# Fitting an antibody to an ester cyclase

The target, an ester cyclase from Streptacidiphilus pinicola, or possibly one domain of it: MGRGRPLTVEPLRTAVRDGLWRANPDLHMDVEWIAAHGDRVSAWCYGSGTHSATWVLPPSVGGFAGQALAPTGRRWRSACAVTYRIADGRIVDVWGIWDWLDLLSQVGVVTIGPSA

The starting antibody Fv: VH: EVQLVESGPALVKPTQTLTLTCSFSGFSLSTPGVYVSWIRQPPGKALEWLALIIINEDDDYITYSSSLKTRLTISKDTSKSQVVLTMTNMDPVDTATYYCARNEVIRKDNTYYIELWGRGTLVTVSS VL: QPVLTQPPSASGTPGQRVTISCSGSSSNIGNYAISWYQQVPGTAPKLLIYGNNKRPSGVPDRFSGSKSATSASLAISGLQSEDEADYYCAADTGGSTVNIVFGGGTKLTVL

Modelled complex:
């Protein structure tokens, strides 16, 4: 596969609000690095939160997409990378990758084999 | 003004079940991310955290002190703006002032503290 | 489960600076978010300091908090008679789930 299609700002805002922030009301994002080249800005980030409400996983999780995770109460911190394309002083495209394996392992819904 | 008020019996006999109600005013329990703790303090002794409920639109998350987990239950009644703590099998050592409290979060590191305390209610357990 | 240790008592005279310590049973309290509470006898506790060193609105600036890798401190400068109270440190230990523990408390006497 290559990359998915870029999202516009409004659909991205809705996905973050209705999924990530709903399930993790204390969500915090740290930017570790930021770099620009041409009309693109990329950031390496860490997000953190406490999984305290039902979390419907987005398509970017792959095989777990659409699963509803009952609140675990567990804290997590995981890496993400985001790239923005800027045109006329506005964000016009967004691409993102989140370390879902690390996140889901921390909240206790994923374990890696082998089975005991 | 935001307020929390505890209510319940002042006297309980050993083995009975204690039910305490925390009533809220000045904010809504239907707001996502409301955090409520129960804490107790035996006369002349230190504070002891009992339980936390994280109240959300669809589901709540509940956690209890490990030493008291089998005796505690939290529930909520959003229509009455109340959180209820139930503690089974009361014993004279459970005599204490019981507080409900609202927690807040330090978002930078997702750590919690107690922002606002109720006035407390003294519960005496005696035969 | 971490234990927070405070001296059982402290004292000072009006106008002095008093420091109350809070140390953890683990070797590195520096990962904890420390908060401090004042309890005037017969009343509910009140938040004085959160996030190690932050004051909520309405708390006088003569109350300050600090933390090192091994301990946390509450300092009260310009001590006043109304500062006579019990003082508790508390920590969210920063583990996988929320867990708040309290210190044993320090009774402050203003002489």
């Amino acid at each position: 596969m290559g990359r998915g299609r870029p999202l516009t700002v409004e659909p991205l805002r809705t996905a973050v609000r209705d999924g990530l922030w709903r399930a993790n009301p204390d969500l915090h994002m740290d930017v570790e690095w930021i770099a620009a080249h041409g009309d693109r800005v990329s950031a390496w980030c860490y997000g953190s939160g406490t999984h305290s409400a039902t979390w419907v996983l987005p398509p970017s999780v792959g095989g777990f997409a659409g699963q509803a995770l009952a609140p675990t109460g567990r804290r997590w911190r995981s890496a993400c990378a985001v790239t923005y394309r800027i045109a006329d002083g506005r964000i016009v495209d967004v691409w993102g990758i989140w370390d879902w394996l690390d996140l889901l392992s921390q909240v206790g819904v994923v374990t890696i084999g082998p089975s005991a | 003004e935001v307020q929390l008020v505890e209510s319940g019996p002042a006297l309980v006999k050993p083995t009975q079940t204690l039910t305490l109600t925390c009533s809220f005013s000045g904010f809504s329990l239907s707001t996502p991310g409301v955090y409520v703790s129960w804490i107790r303090q035996p006369p002349g002794k230190a504070l002891e955290w009992l339980a936390l409920i994280i109240i959300n639109e669809d589901d709540d998350y509940i956690t209890y002190s490990s030493s008291l987990k089998t005796r505690l239950t939290i529930s909520k009644d959003t229509s009455k703006s109340q959180v209820v703590l139930t503690m089974t099998n009361m014993d004279p050592v459970d005599t204490a002032t019981y507080y409900c409290a609202r927690n807040e979060v330090i978002r930078k590191d997702n750590t919690y503290y107690i922002e606002l305390w109720g006035r407390g209610t003294l519960v005496t357990v005696s035969s | 489960q971490p234990v927070l240790t405070q001296p059982p008592s402290a004292s000072g005279t009006p106008g002095q600076r008093v420091t109350i310590s809070c140390s953890g049973s683990s070797s590195n309290i520096g990962n904890y978010a420390i908060s401090w509470y004042q309890q005037v006898p017969g009343t509910a506790p009140k938040l004085l300091i959160y996030g190690n060193n932050k004051r909520p609105s309405g708390v006088p600036d003569r109350f300050s908090g600090s933390k090192s890798a091994t301990s946390a401190s509450l300092a009260i400068s310009g001590l006043q008679s109304e500062d006579e109270a019990d003082y508790y440190c508390a920590a969210d230990t920063g583990g996988s789930t929320v867990n708040i523990v309290f210190g044993g408390g320090t009774k402050l006497t203003v002489l």

The site includes target Arg22, a loop from Pro25 to Leu27, and the stretches Ser48 to Thr54 and Pro71 to Arg75. Antibody residues carry H: or L: for heavy or light chain and are numbered sequentially along each chain; unprefixed residues are the target's. All structures and binding effects here, however plausible, are computed rather than measured.

## 1. H:D59Y, H:R107N and H:K108S

What follows from replacing three charged heavy-chain residues? The predicted effect is negative, and the starting design remains the current lead. Originally, H:Asp59 hydrogen-bonds to Thr54, H:Arg107 reaches the Pro25 backbone and lies against Asp26, and H:Lys108 grazes His28. The variant cannot be placed reliably, so no single substitution can be blamed.

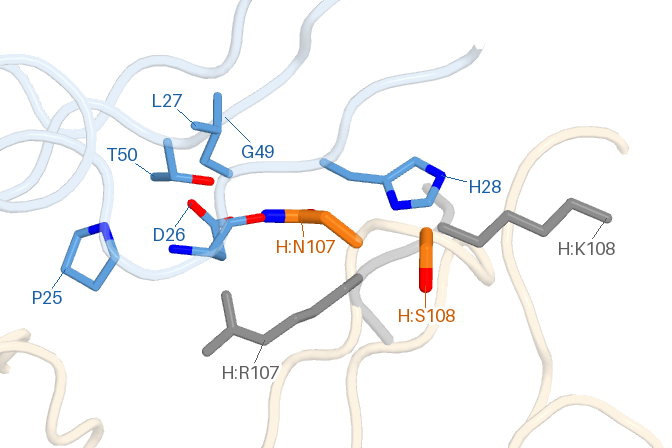
H:R107N and H:K108S are overlaid on the earlier pose near Pro25, Asp26 and His28, with old side chains gray, new ones orange and target residues blue. Only one of the repeated predictions is pictured each time, with dashes for its possible hydrogen bonds; a bond that most other predictions lack is treated as absent in the text.

## 2. H:T111R

How does arginine fare at this CDR-H3 position? Predicted affinity rises sharply, making this variant the current lead. Threonine hardly touches Arg75, and arginine brings a like charge close to it, which would normally repel. H:Asp59 gains packing on Ala53, but the contacts do not explain so large a gain.

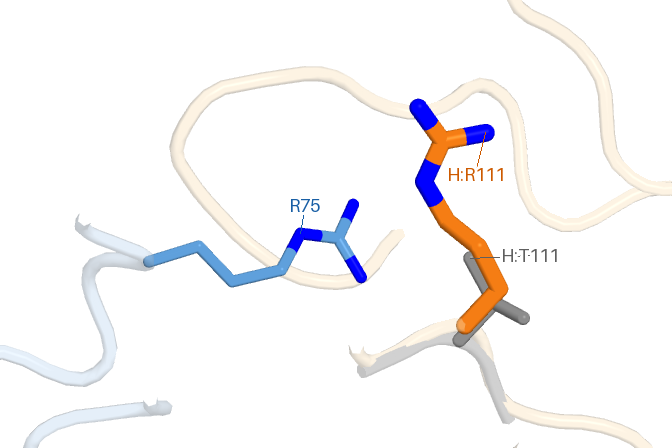
H:T111R is shown with Arg75.

## 3. H:G33V

What does adding a side chain in CDR-H1 do? The variant is a better predicted binder and takes over as the current lead. Glycine only brushes Pro25, whereas valine packs against it. A small hydrophobic group plausibly suits the nonpolar proline ring.

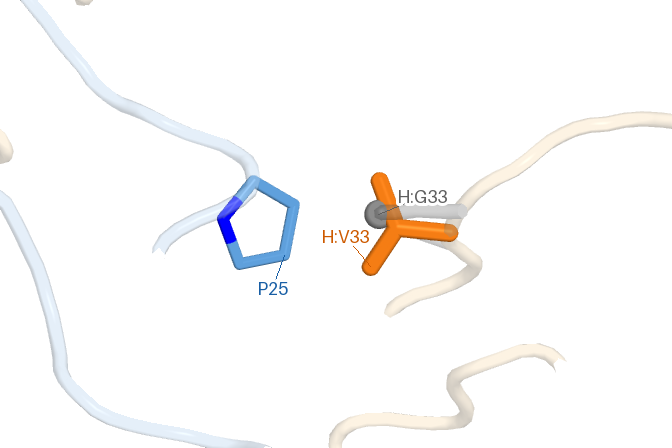
H:G33V is shown with Pro25.

## 4. H:N56Y

What happens with an aromatic ring here in CDR-H2? Predicted affinity falls steeply. Asparagine hydrogen-bonds to Ser52, including its backbone; tyrosine gives that up, retaining Ala53 packing and leaning on Arg22. The H:Asp58 salt bridge to Arg22 and H:Tyr61 packing on Ser52 also vanish. The ring probably cannot reproduce the compact amide's fit.

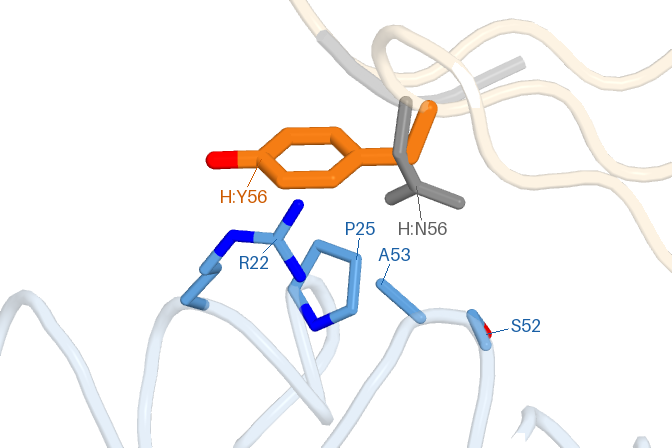
H:N56Y is shown with Arg22, Pro25, Ser52 and Ala53.

## 5. L:V98I

Does an extra carbon in CDR-L3 matter? Predicted affinity is essentially unchanged, and the current lead stays. Valine skims Arg75; isoleucine also skims Thr50 and Gly73, without packing firmly. H:Asn56 loses a hydrogen bond to Ser52, at no evident net cost.

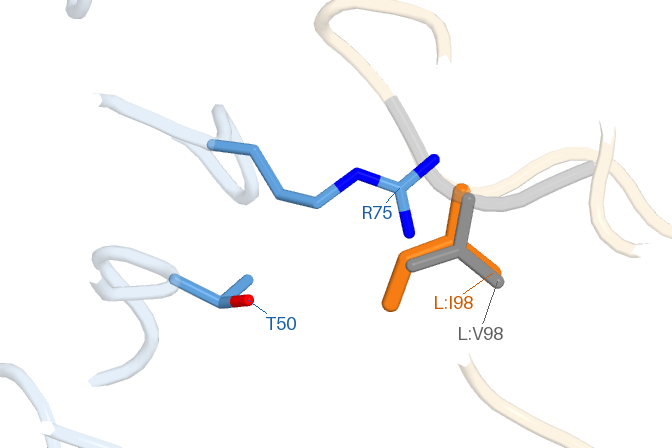
L:V98I is shown with Thr50 and Arg75.

## 6. L:G94S

How does serine compare with glycine in CDR-L3? It is inferior by the score. The residue's backbone now hydrogen-bonds to Arg75, which it previously just approached. However, H:Asn56 trades its Ser52 bonds for the Arg22 backbone, and H:Asp58 loses its salt bridge. These distant losses may outweigh the local gain.

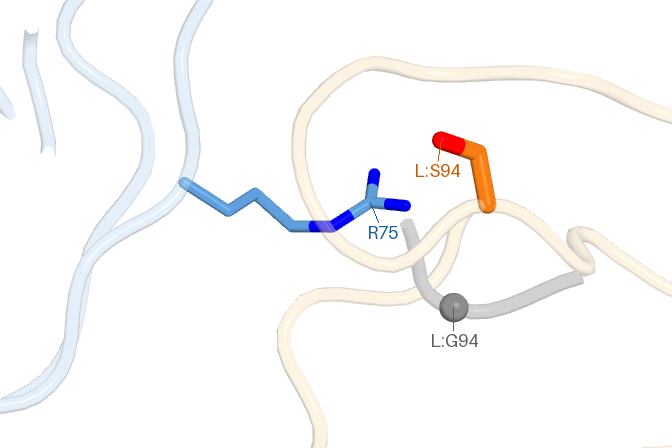
L:G94S is shown with Arg75.

## 7. H:E57W, H:Y61A and L:S96Y

What comes of removing one aromatic residue and adding two? The variant is superior by the score and becomes the current lead, with all three substitutions carried forward.

In CDR-H2, H:Trp57 packs on Arg22 in place of glutamate's salt bridge, and the H:Asp58 bridge goes too. H:Ala61 keeps Ser52 contact but surrenders tyrosine's packing along Pro71 to Gly73 and its bond to the Thr72 backbone. L:Tyr96 preserves the backbone pairing with Arg75 and adds packing on Gln106. Meanwhile H:Asn56 swaps the Ser52 backbone for that of Arg22 and settles against Pro25 and Ser52. New packing may repay the lost polar contacts, but credit cannot be divided.

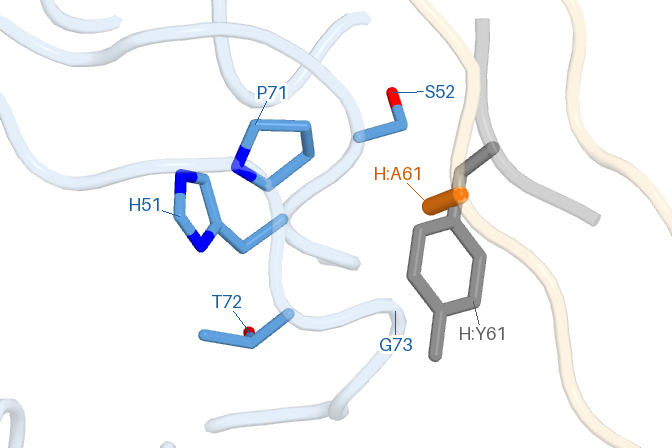
H:Y61A is shown with Ser52, Pro71, Thr72 and Gly73.

## 8. H:D59F

What if this CDR-H2 aspartate becomes phenylalanine? The predicted effect is strongly negative. Aspartate packs on Ala53 and Pro71 and hydrogen-bonds to Thr54, backbone included. Phenylalanine keeps only Ala53 contact. Its ring has no polar atoms to offer Thr54, a likely reason for the drop.

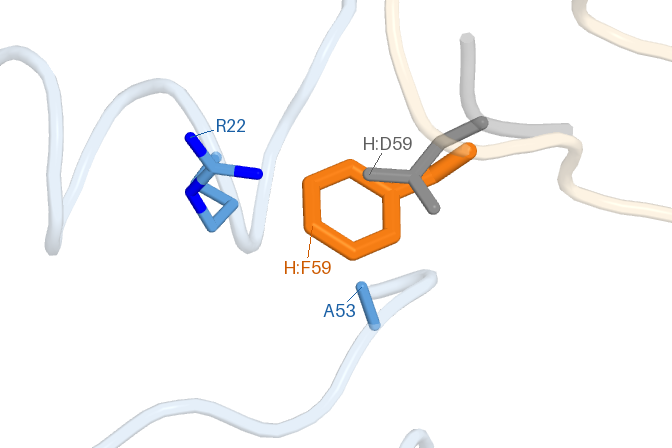
H:D59F is shown with Arg22 and Ala53, the old binder overlaid on the new pose.

## 9. H:V105K, H:K108V and L:T97V

How does relocating a CDR-H3 lysine, alongside a new CDR-L3 valine, turn out? The variant is a much poorer predicted binder. H:Lys105 packs on Asp26 as valine does, without a salt bridge. H:Val108 and L:Val97 turn glancing contacts into packing on His28 and Arg74, respectively. Yet H:Arg107 lets go of Pro25 and Asp26, and H:Ala61 leaves Ser52. Those losses may matter most, though which substitution causes them is unresolved.

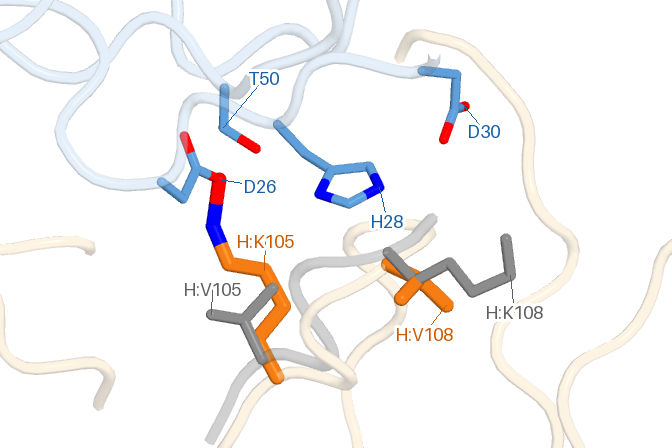
H:K108V and H:V105K are shown with Asp26, His28 and Asp30.

## 10. H:I54N

What does a polar residue do at this CDR-H2 position? Predicted affinity falls markedly. Isoleucine packs on Ser52, while asparagine bonds to its backbone. H:Tyr35 also bonds to Ser52, and H:Val33 and H:Trp57 gain packing. But H:Asn56 loses its Arg22 and Ser52 bonds and its Pro25 packing, suggesting that isoleucine helps keep this neighbor in place.

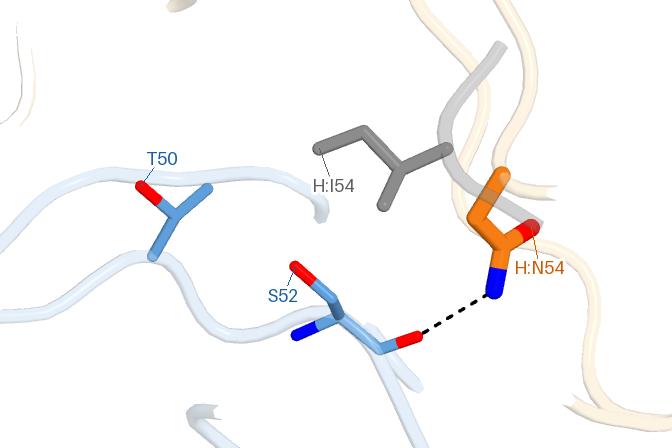
H:I54N is shown with Thr50 and Ser52.

## 11. H:N56D

What changes when this amide becomes an acid? The variant is far inferior by the score. Aspartate retains the Ser52 bond and Ala53 packing but loses the Arg22 backbone bond and packing on Pro25 and Ser52. H:Asn110 also shifts its hydrogen bonds from Asp26 and Ser48 to the Gly49 backbone. Aspartate cannot donate to a backbone carbonyl; taken with the tyrosine result, this suggests that both size and amide chemistry count.

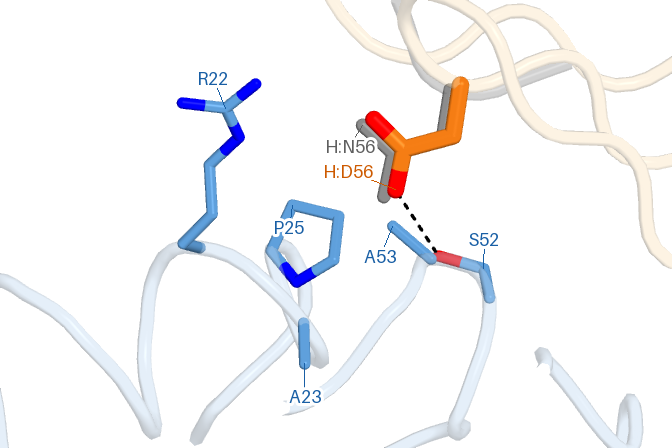
H:N56D is shown with Arg22, Pro25, Ser52 and Ala53.

## 12. H:D59Y, L:G94D and L:V98Y

How do two tyrosines and a CDR-L3 aspartate fare together? Their predicted effect is heavily negative. In the current lead, L:Gly94 and L:Val98 only graze Arg75, while H:Asp59 holds Thr54. No dependable pose emerges for the variant. Losing H:Asp59 is a reasonable suspect, given the phenylalanine result, but is not isolated here.

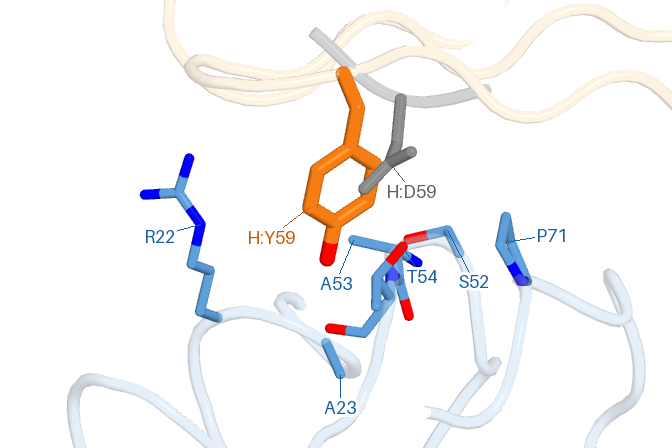
H:D59Y is overlaid on the earlier pose near Ala53, Thr54 and Pro71.

## 13. H:K108R

Does the kind of positive side chain matter here? The variant is about level by the score, leaving the current lead in place. Lysine lightly touches His28 and Asp30, arginine only His28, and H:Tyr112 loses packing on Thr50. This peripheral position seems to accept either base.

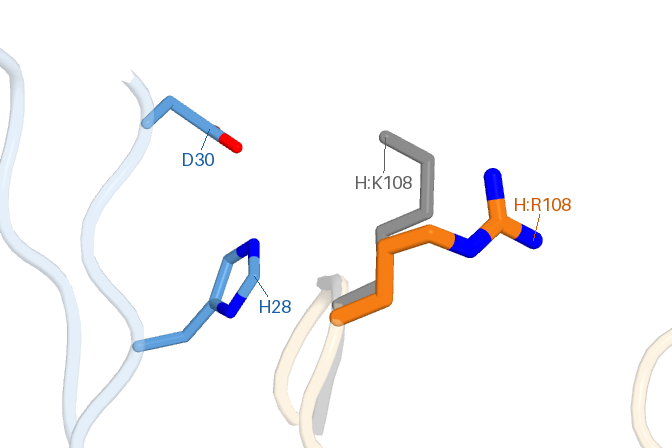
H:K108R is shown with His28 and Asp30.

## 14. H:D59N, H:D60L and L:D92E

What results from replacing three aspartates? Predicted affinity falls a long way. In the current lead, H:Asp59 bonds to Thr54, H:Asp60 brushes Ser52 and Pro71, and L:Asp92 forms a salt bridge with Arg75. The variant's pose is too uncertain to show what survives. Two chemically conservative substitutions touch established polar contacts, but any of the three could be responsible.

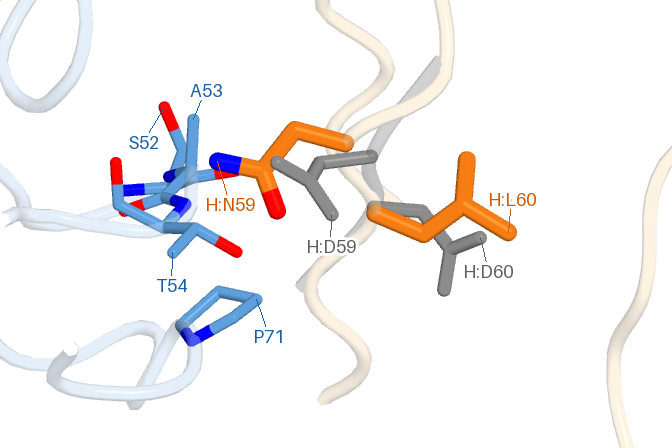
H:D59N and H:D60L are overlaid on the earlier pose near Ser52, Thr54 and Pro71.

## 15. H:Y35F, H:R107H and L:Y96S

What do smaller side chains in three loops produce? The variant is a poorer predicted binder. H:Phe35 loses tyrosine's faint contact with Pro25 and Asp26. H:His107 still packs on Asp26 but lacks arginine's bonds to the Pro25 and Leu27 backbones. L:Ser96 keeps the Arg75 backbone pairing and loses Gln106, while H:Tyr112 exchanges Thr50 packing for an Asp26 bond. Reduced reach may explain the decline, though the effects cannot be separated.

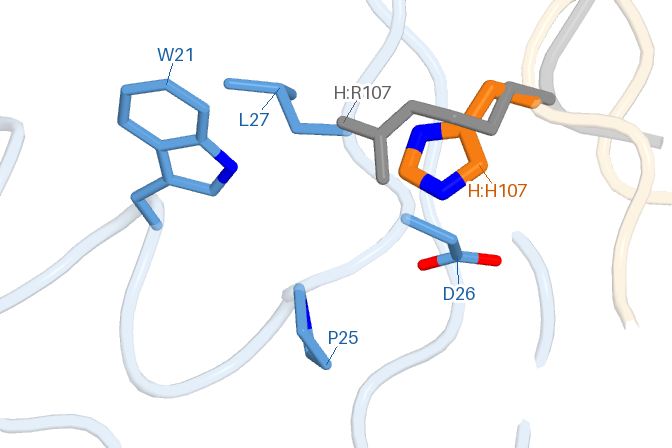
H:R107H is shown with Pro25, Asp26 and Leu27.

## What this target wants

The best design is variant 7, carrying H:G33V, H:E57W, H:Y61A, H:T111R and L:S96Y. It is a far better predicted binder than the start, with a confidently modelled interface.

Its sequence: VH: EVQLVESGPALVKPTQTLTLTCSFSGFSLSTPVVYVSWIRQPPGKALEWLALIIINWDDDAITYSSSLKTRLTISKDTSKSQVVLTMTNMDPVDTATYYCARNEVIRKDNRYYIELWGRGTLVTVSS VL: QPVLTQPPSASGTPGQRVTISCSGSSSNIGNYAISWYQQVPGTAPKLLIYGNNKRPSGVPDRFSGSKSATSASLAISGLQSEDEADYYCAADTGGYTVNIVFGGGTKLTVL

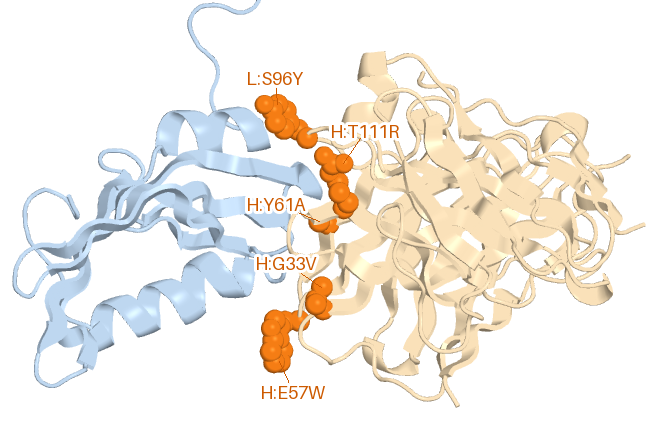
The final complex shows the target in pale blue, the binder in pale orange and side chains differing from the start as orange spheres.

The predictions favor a precise CDR-H2 fit around Ser52 to Thr54: hydrophobic H:Ile54, the neutral amide of H:Asn56 and small, polar H:Asp59. They also favor compact H:Val33 on Pro25 and, for unclear reasons, H:Arg111. H:Trp57, H:Ala61 and L:Tyr96 are supported as a group.

Other modelled anchors, never changed alone, are long H:Arg107 at the Pro25 to Leu27 backbone, polar H:Asn110 at Asp26 and Ser48, H:Tyr112 at Thr50, and acidic L:Asp92 with the CDR-L3 backbone at Arg75. H:Lys108 and L:Val98 tolerate close relatives.

The predictions disfavor aromatic rings at H:56 and H:59, an acid at H:56, asparagine at H:54 and serine at L:94, where the new local hydrogen bond comes at the expense of established contacts in CDR-H2.